The target was a C2 domain-containing protein from Percomorphaceae: MASRLCLLLLILCGPNVAQCGLRVYNVYARGIRPDPGNNNGDGYVRMSCGPVSTTTHVVFNTPNPNWHEELHYYGASPGNYLELRVYDKDVMFDDLLGICATNIQRGTRKQYCSLSKGGYLYFTYTLS

The starting binder was an antibody Fv: VH: EVTLKESGPALVKPTQTLTLTCTFSGFSLNPNHLSVGWIRQPPGKALEWLANINDYGDKYYNPSLKNRLTISKDTSKNQVVLTMTNMDPVDTATYYCARGSKKPFDVWGQGTMVTVSS VL: DIQMTQSPSSLSASVGDRVTITCLASEDIRVYLAWYQQKPGKAPKLLIYAISELHSGVPSRFSGSGSGTDYTLTISSLQPEDFATYYCQQLLKRPLTFGGGTKVEIK

Computed backbone of the complex, before any changes:
Amino acid sequence: MASRLCLLLLILCGPNVAQCGLRVYNVYARGIRPDPGNNNGDGYVRMSCGPVSTTTHVVFNTPNPNWHEELHYYGASPGNYLELRVYDKDVMFDDLLGICATNIQRGTRKQYCSLSKGGYLYFTYTLS
Amino acid sequence: EVTLKESGPALVKPTQTLTLTCTFSGFSLNPNHLSVGWIRQPPGKALEWLANINDYGDKYYNPSLKNRLTISKDTSKNQVVLTMTNMDPVDTATYYCARGSKKPFDVWGQGTMVTVSS
Amino acid sequence: DIQMTQSPSSLSASVGDRVTITCLASEDIRVYLAWYQQKPGKAPKLLIYAISELHSGVPSRFSGSGSGTDYTLTISSLQPEDFATYYCQQLLKRPLTFGGGTKVEIK
Repeated sequence: MASRLCLLLLILCGPNVAQCGLRVYNVYARGIRPDPGNNNGDGYVRMSCGPVSTTTHVVFNTPNPNWHEELHYYGASPGNYLELRVYDKDVMFDDLLGICATNIQRGTRKQYCSLSKGGYLYFTYTLS
Repeated sequence: EVTLKESGPALVKPTQTLTLTCTFSGFSLNPNHLSVGWIRQPPGKALEWLANINDYGDKYYNPSLKNRLTISKDTSKNQVVLTMTNMDPVDTATYYCARGSKKPFDVWGQGTMVTVSS
Repeated sequence: DIQMTQSPSSLSASVGDRVTITCLASEDIRVYLAWYQQKPGKAPKLLIYAISELHSGVPSRFSGSGSGTDYTLTISSLQPEDFATYYCQQLLKRPLTFGGGTKVEIK
């Protein structure tokens, strides 16, 4: 028989507990440009919420990278601060291209922001 | 004109914590897109990267030493501090701090020799 | 982790010789490759970054080449001040690993 903890999780989150909490996914950028001089950029994203953080792989030589990595935080609550930092990989100091931040709300939200150094970051989050 | 200098104890006993300070001049971390890192070299051996901190406060550690290292900065004093716990005789080395930017480590301190023995 | 394998580990050469040092990366490191020179008792000095870009003040007898996983430092005509240990470093992924070094000695 399922434990009381397993039963409680099924009641609160349904039969798929992997979808409980915060999920950040479908992360991509468009038109990123790290500096004058027509470099395409080597972009990656560092995303964090509370005690959890995830850094994507670098997508080389494109102003329009897509990333498959996701952030999962099962302890997330409405109002928690979610932050995505977009970087251009450089030799010793990766340039920060911009920060997207939001205080999360329940449901599925498609988000975007303009990056301070140009271009846009897009992502979706779901807080169940 | 741009300089870095390491300071700290020359001798540390096993199990003790090492604290090293990198003091730099001729630049500041914030907002110059600069990073300060620590590299060590055991006598007669190769260079080993330890940690970096940038002007955004992002910290990076060698995973083989991650649980032993803490890096921090004090931008008002132009200092970066490395702390390494549970020292062992195999940690005997010259410790360098160095600056990085769009170039790799382009300016190095003179290094400080740290010996770990009872 | 990306491993950097330098060869040879040491070599003996005469003033005026052409010297070639090889660095092999365990995976494609693109342009994220630097070379350093270190003399005994001294800190390393940056020679070359981004495969082939000479750091300021570095004599033109030093050159870098390579791509993918295979990289080469060349000294076209060895001078007395060039007897030192040379290190490559990859800067693509942390940990920022160095090669084992190549000691260039006078013959």

The target site combined hydrophobic residues (Phe60, Val91, Met92, Phe93) and acidic ones (Asp35, Asp42, Asp90, Asp94, Asp95) with Gly37, Asn38, Asn39 and Lys89. Residues 93 to 95 lay in strand, the rest in loops. Numbering runs sequentially along each chain rather than by an antibody scheme.

Every structure and outcome here is a prediction, with no measurement behind it. The starting design, the first running best, could not be placed reliably on the target.

## Round 1: CDR-L3

Carrying light-chain leucine 91 to aspartate and leucine 92 to aspartate, the binder was predicted to attach less firmly. Added negative charge may suit an acidic site poorly, but no dependable pose showed this.

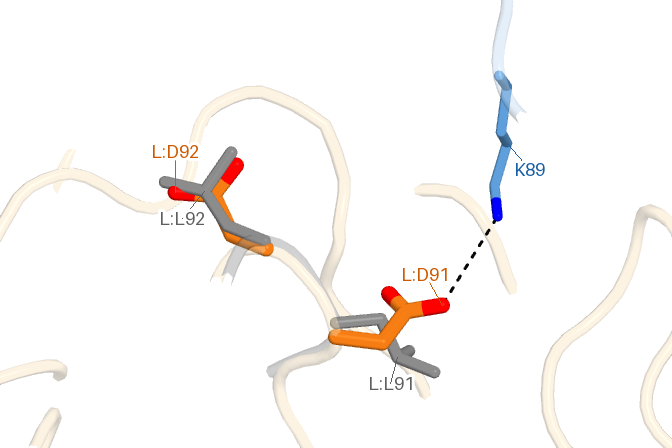
Light-chain Asp91 and Asp92 near target Lys89, with the old binder overlaid on the new pose, old side chains gray, new ones orange and target residues blue. Here and below, any dashes link polar atoms that lie close in one sampled model; some don't hold up in repeat predictions, and the text doesn't count them.

## Round 2: CDR-H3 and CDR-L3

With heavy-chain glycine 100 to alanine and light-chain arginine 94 to glycine, predicted binding went down. Placement remained uncertain, leaving no contacts to explain why.

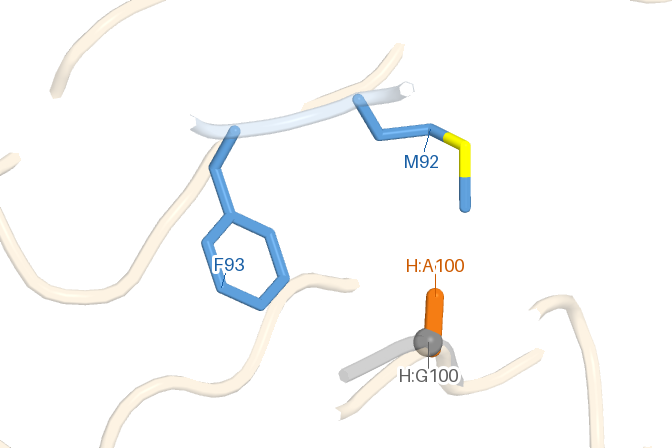
Heavy-chain Ala100 near target Met92 and Phe93, with the old binder overlaid.

## Round 3: CDR-H3 and CDR-L3

Engineered into the running best, heavy-chain lysine 103 to leucine and light-chain leucine 92 to tryptophan loosened modelled binding. The extra hydrophobic bulk brought no settled pose.

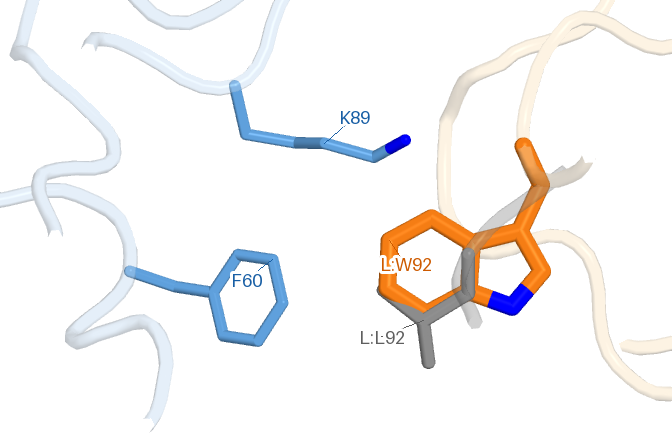
Light-chain Trp92 with target Phe60 and Lys89.

## Round 4: CDR-L1

Applied to the running best, light-chain arginine 30 to isoleucine disfavored predicted binding. Trading a positive charge for a branched hydrocarbon left the interface undefined.

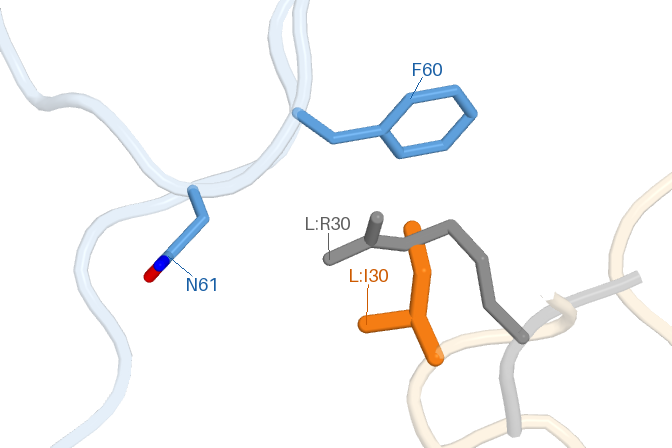
Light-chain Ile30 with target Phe60 and Asn61.

## Round 5: CDR-H2 and CDR-H3

Where heavy-chain asparagine 54 to glycine, aspartate 58 to asparagine, glycine 100 to arginine and proline 104 to serine were combined, computed affinity slipped. The pose stayed unresolved, and no single substitution could be blamed.

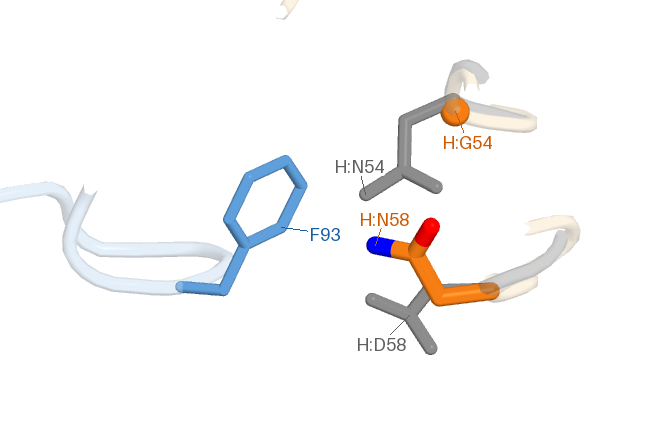
Heavy-chain Gly54 and Asn58 near target Phe93, with the old binder overlaid.

## Round 6: CDR-H3

Modelling suggested that, upon heavy-chain serine 101 to arginine and lysine 102 to aspartate, the binder lost affinity. Again there were no trustworthy contacts, and the starting design remained the running best.

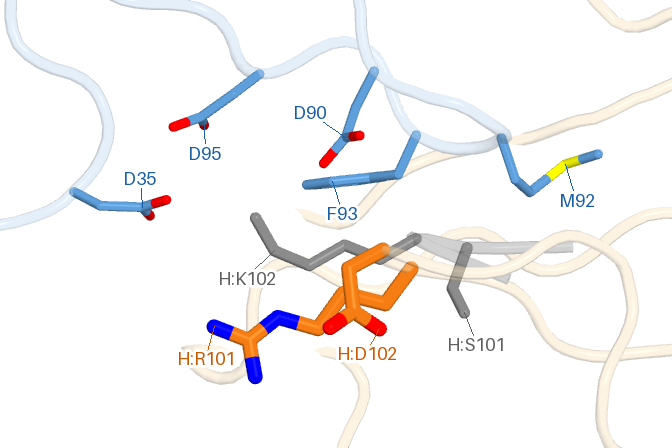
Heavy-chain Arg101 and Asp102 with target Asp35, Asp90 and Asp95.

## Round 7: CDR-L1 and CDR-L2

Carrying light-chain arginine 30 to histidine and glutamate 53 to lysine, the binder was predicted to attach more firmly, and a credible pose emerged. Light-chain His30 rested against target Phe60, plausibly a favorable meeting of two rings. Light-chain Lys53 made no consistent contact, though its charge may have complemented the acidic site. Both substitutions were carried forward.

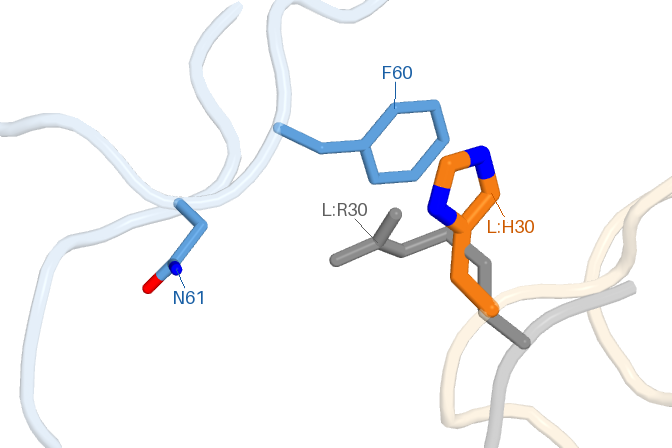
Light-chain His30 with target Phe60 and Asn61.

## Round 8: CDR-H1, CDR-H2 and CDR-L3

With heavy-chain histidine 33 to isoleucine and tyrosine 56 to asparagine, plus light-chain leucine 91 to phenylalanine, predicted binding went down. Heavy-chain His33 and Tyr56 had lain against target Phe93, the histidine also hydrogen-bonding to target Asp95. Light-chain Leu91 had contacted target Val91 and Met92. With all three altered, the pose became unreliable.

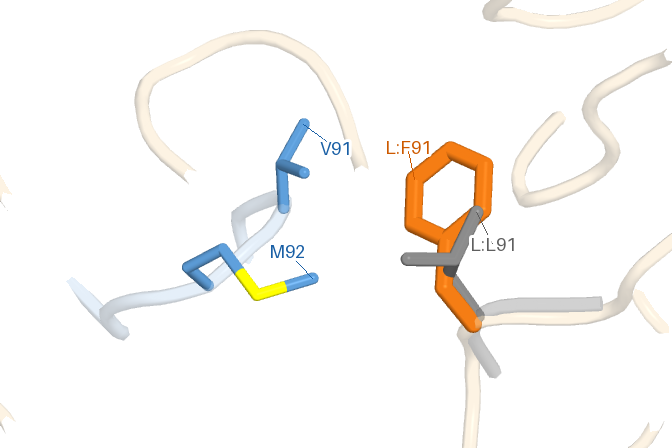
Light-chain Phe91 with target Val91 and Met92.

## Round 9: CDR-L1

Engineered into the running best, light-chain histidine 30 to arginine loosened modelled binding. The ring that had met target Phe60 was gone, along with the defined pose. This reversion showed that light-chain His30 mattered in round 7, and that light-chain Lys53 alone was not enough.

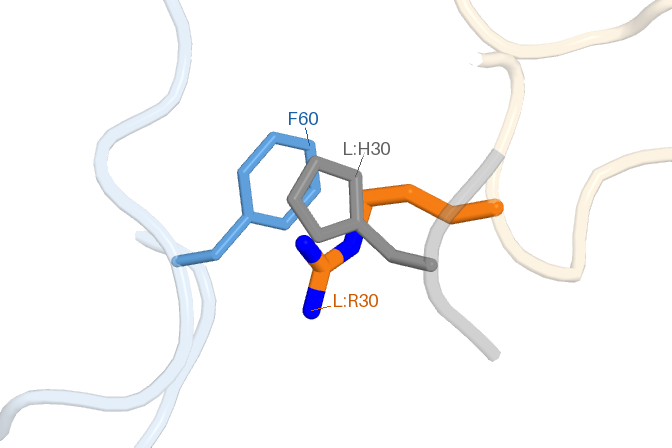
Light-chain Arg30 with target Phe60.

## Round 10: The heavy-chain CDRs

Applied to the running best, heavy-chain leucine 34 to arginine, asparagine 54 to leucine, lysine 102 to arginine and proline 104 to glycine favored predicted binding. All four were kept.

Heavy-chain Lys102 had formed salt bridges with target Asp35 and Asp95. Arginine added one to target Asp90, perhaps because its broad guanidinium group can span several carboxylates. Heavy-chain Leu54 met target Phe93 as asparagine had, but with a nonpolar surface, while position 34 still only grazed that ring. Heavy-chain Gly104 merely brushed target Val91 and Met92, whereas proline had packed against the valine.

Elsewhere, light-chain Arg94 gained a hydrogen bond to the target Met92 backbone, while heavy-chain Tyr56 lost contact with target Phe93, and light-chain Leu91 with target Met92. No one substitution could be credited.

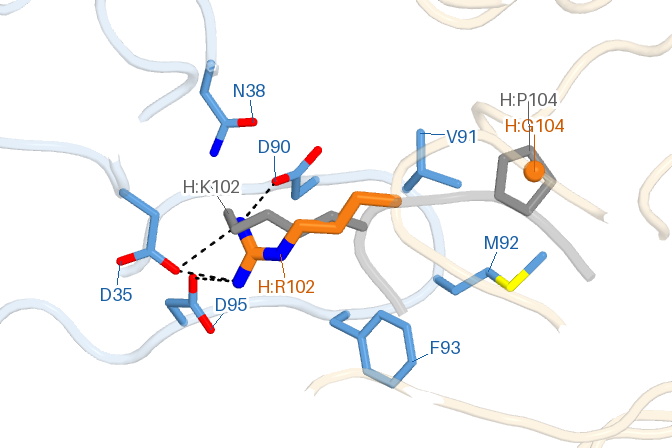
Heavy-chain Arg102 and Gly104 with target Asp35, Asp90, Val91, Met92 and Asp95.

## Round 11: CDR-H2 and CDR-L1

Where heavy-chain leucine 54 to asparagine and light-chain histidine 30 to phenylalanine were made, computed affinity fell sharply. The replaced residues had contacted target Phe93 and Phe60 respectively, and the variant had no dependable pose. Heavy-chain Asn54 had allowed one earlier, which cast suspicion on the new phenylalanine without isolating it.

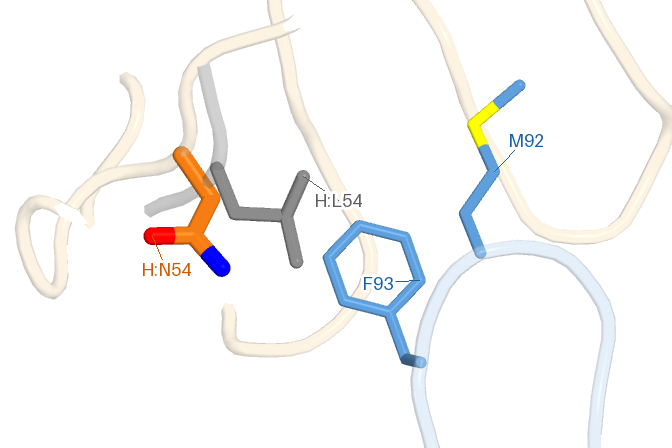
Heavy-chain Asn54 near target Met92 and Phe93, with the variant overlaid on the earlier pose.

## Round 12: CDR-H1

Modelling suggested that, upon heavy-chain arginine 34 to leucine, the binder retained about the same affinity. Either residue only skimmed target Phe93, so the gain in round 10 probably arose among the other three substitutions. The running best kept arginine.

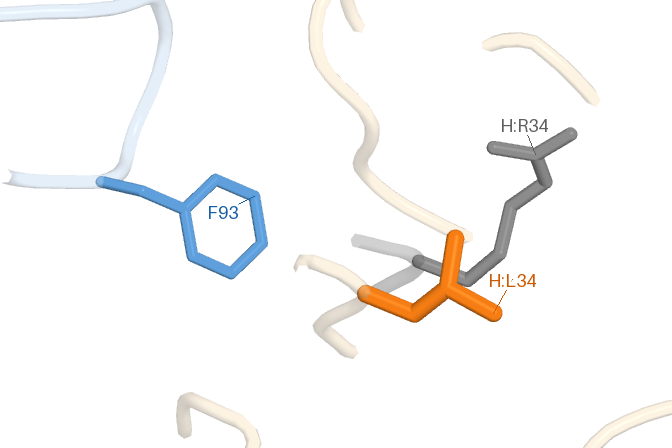
Heavy-chain Leu34 with target Phe93.

## Round 13: CDR-H1 and CDR-H3

Carrying heavy-chain histidine 33 to tyrosine, serine 35 to alanine and serine 101 to threonine, the binder was predicted to attach more firmly. Heavy-chain Tyr33 preserved histidine's contact with target Phe93 and hydrogen bond to target Asp95, and also packed against that aspartate, perhaps through its longer reach. Like the serines before them, heavy-chain Ala35 lay against target Phe93 and heavy-chain Thr101 grazed target residues 91 to 93. All three went forward, their contributions unseparated.

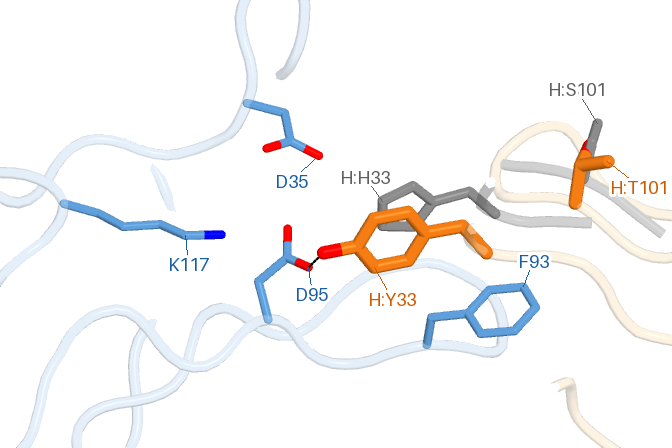
Heavy-chain Tyr33 and Thr101 with target Asp35, Phe93 and Asp95.

## Round 14: CDR-H2, CDR-H3 and CDR-L1

With heavy-chain aspartate 55 to glutamate, glycine 104 to alanine and phenylalanine 105 to leucine, plus light-chain tyrosine 32 to phenylalanine, predicted binding dropped steeply. Light-chain Tyr32 had nestled among target Phe60, Lys89, Asp90 and Val91, hydrogen-bonding to the target's Asp42 and Lys89 backbone. Heavy-chain Phe105 had pressed on target Met92, while the other two positions were peripheral. Losing the tyrosine hydroxyl was a plausible cause, but no clear pose remained to confirm it.

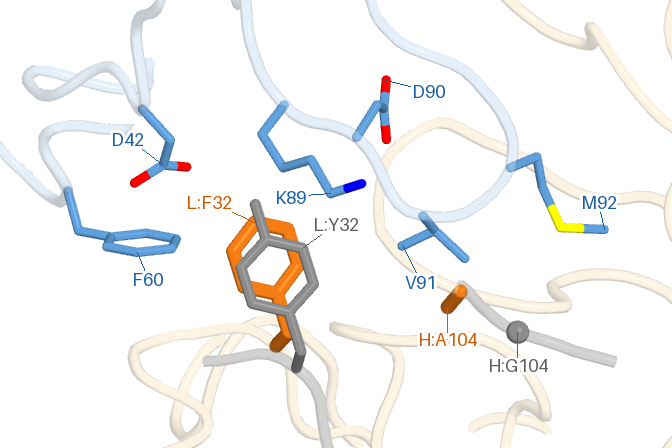
Light-chain Phe32 and heavy-chain Ala104 with target Asp42, Phe60, Lys89 and Val91.

## Round 15: CDR-H1 and CDR-H3

Engineered into the running best, heavy-chain arginine 34 to valine and arginine 102 to methionine loosened modelled binding. Heavy-chain Met102 touched target Pro36 and Asp90 but, being uncharged, lost the salt bridges to target Asp35, Asp90 and Asp95. That seemed the likelier cause, since heavy-chain position 34 still only brushed target Phe93.

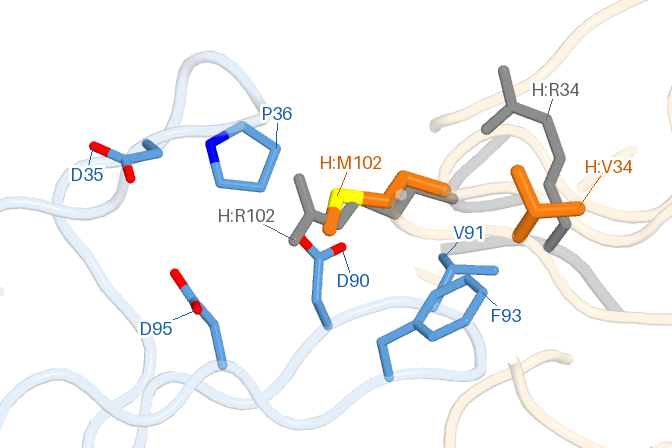
Heavy-chain Met102 and Val34 with target Asp35, Pro36, Asp90, Phe93 and Asp95.

## Round 16: CDR-H1, CDR-H3 and CDR-L1

Applied to the running best, heavy-chain tyrosine 33 to arginine and arginine 102 to lysine, with light-chain histidine 30 to arginine, strongly disfavored predicted binding. The partners of target Phe93, the aspartate cluster and Phe60 all changed, and placement became uncertain. Only the light-chain substitution had been shown unfavorable on its own.

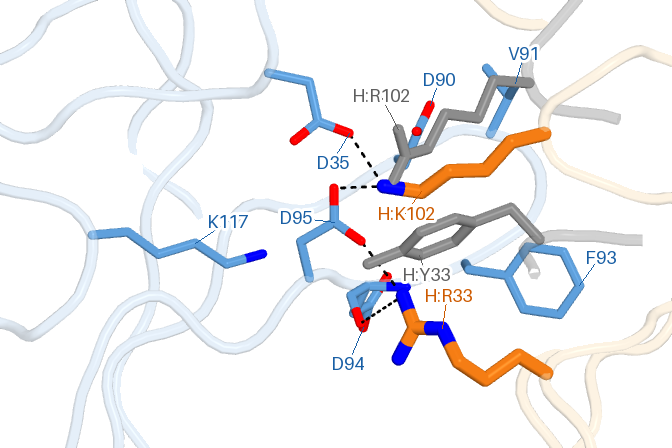
Heavy-chain Lys102 and Arg33 with target Asp35, Asp90, Phe93 and Asp95.

## Round 17: CDR-L3

Where light-chain leucine 96 to tyrosine was made, computed affinity climbed, and the substitution was kept. Leucine had made no lasting contact, whereas the larger tyrosine reached target Met92, probably burying more of that hydrophobic side chain. Heavy-chain Arg102 also gained contact with target Phe93, while heavy-chain Tyr33 stopped packing against target Asp95 but kept its hydrogen bond.

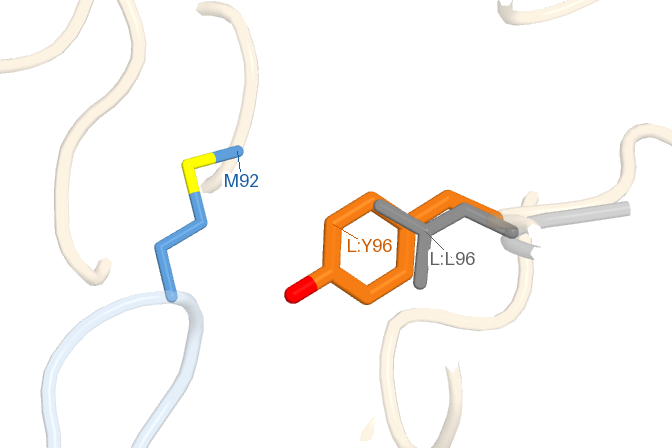
Light-chain Tyr96 with target Met92.

## What the predictions favored

The overall best design, predicted to bind far better than the start, came from round 17: VH: EVTLKESGPALVKPTQTLTLTCTFSGFSLNPNYRAVGWIRQPPGKALEWLANILDYGDKYYNPSLKNRLTISKDTSKNQVVLTMTNMDPVDTATYYCARGTRKGFDVWGQGTMVTVSS VL: DIQMTQSPSSLSASVGDRVTITCLASEDIHVYLAWYQQKPGKAPKLLIYAISKLHSGVPSRFSGSGSGTDYTLTISSLQPEDFATYYCQQLLKRPYTFGGGTKVEIK

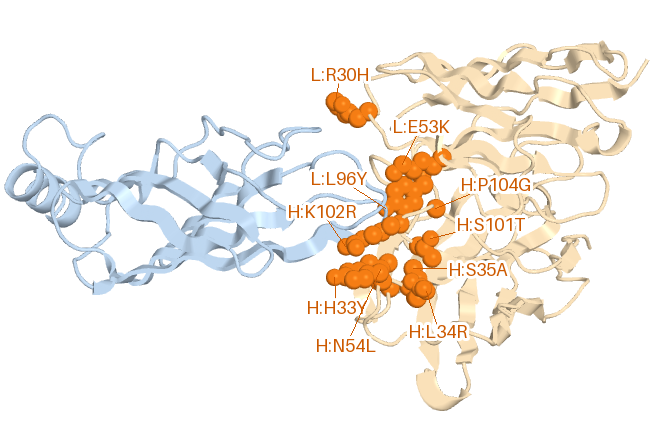
The final complex, with the target pale blue, the binder pale orange and side chains differing from the start as orange spheres.

In this interface, modelled with moderate confidence, the predictions favored rings and nonpolar side chains over the target's hydrophobic residues. Heavy-chain Tyr33, Ala35 and Leu54 met target Phe93, while heavy-chain Phe105 and light-chain Tyr96 met target Met92. Light-chain Leu91 covered target Val91, and light-chain His30 and Leu92 covered target Phe60.

For the acidic residues, they favored positive charge and hydrogen-bond donors. Heavy-chain Arg102 bridged target Asp35 and Asp90 in the final model, heavy-chain Tyr33 bonded to target Asp95, and light-chain Tyr32 to target Asp42. Light-chain Lys53 reached the target Gly37 backbone.

The predictions argued most directly against arginine or isoleucine at light-chain position 30. Less certainly, because the substitutions came in groups, they argued against acids at light-chain positions 91 and 92, removing the light-chain Tyr32 hydroxyl, and giving up the positive charge at heavy-chain position 102.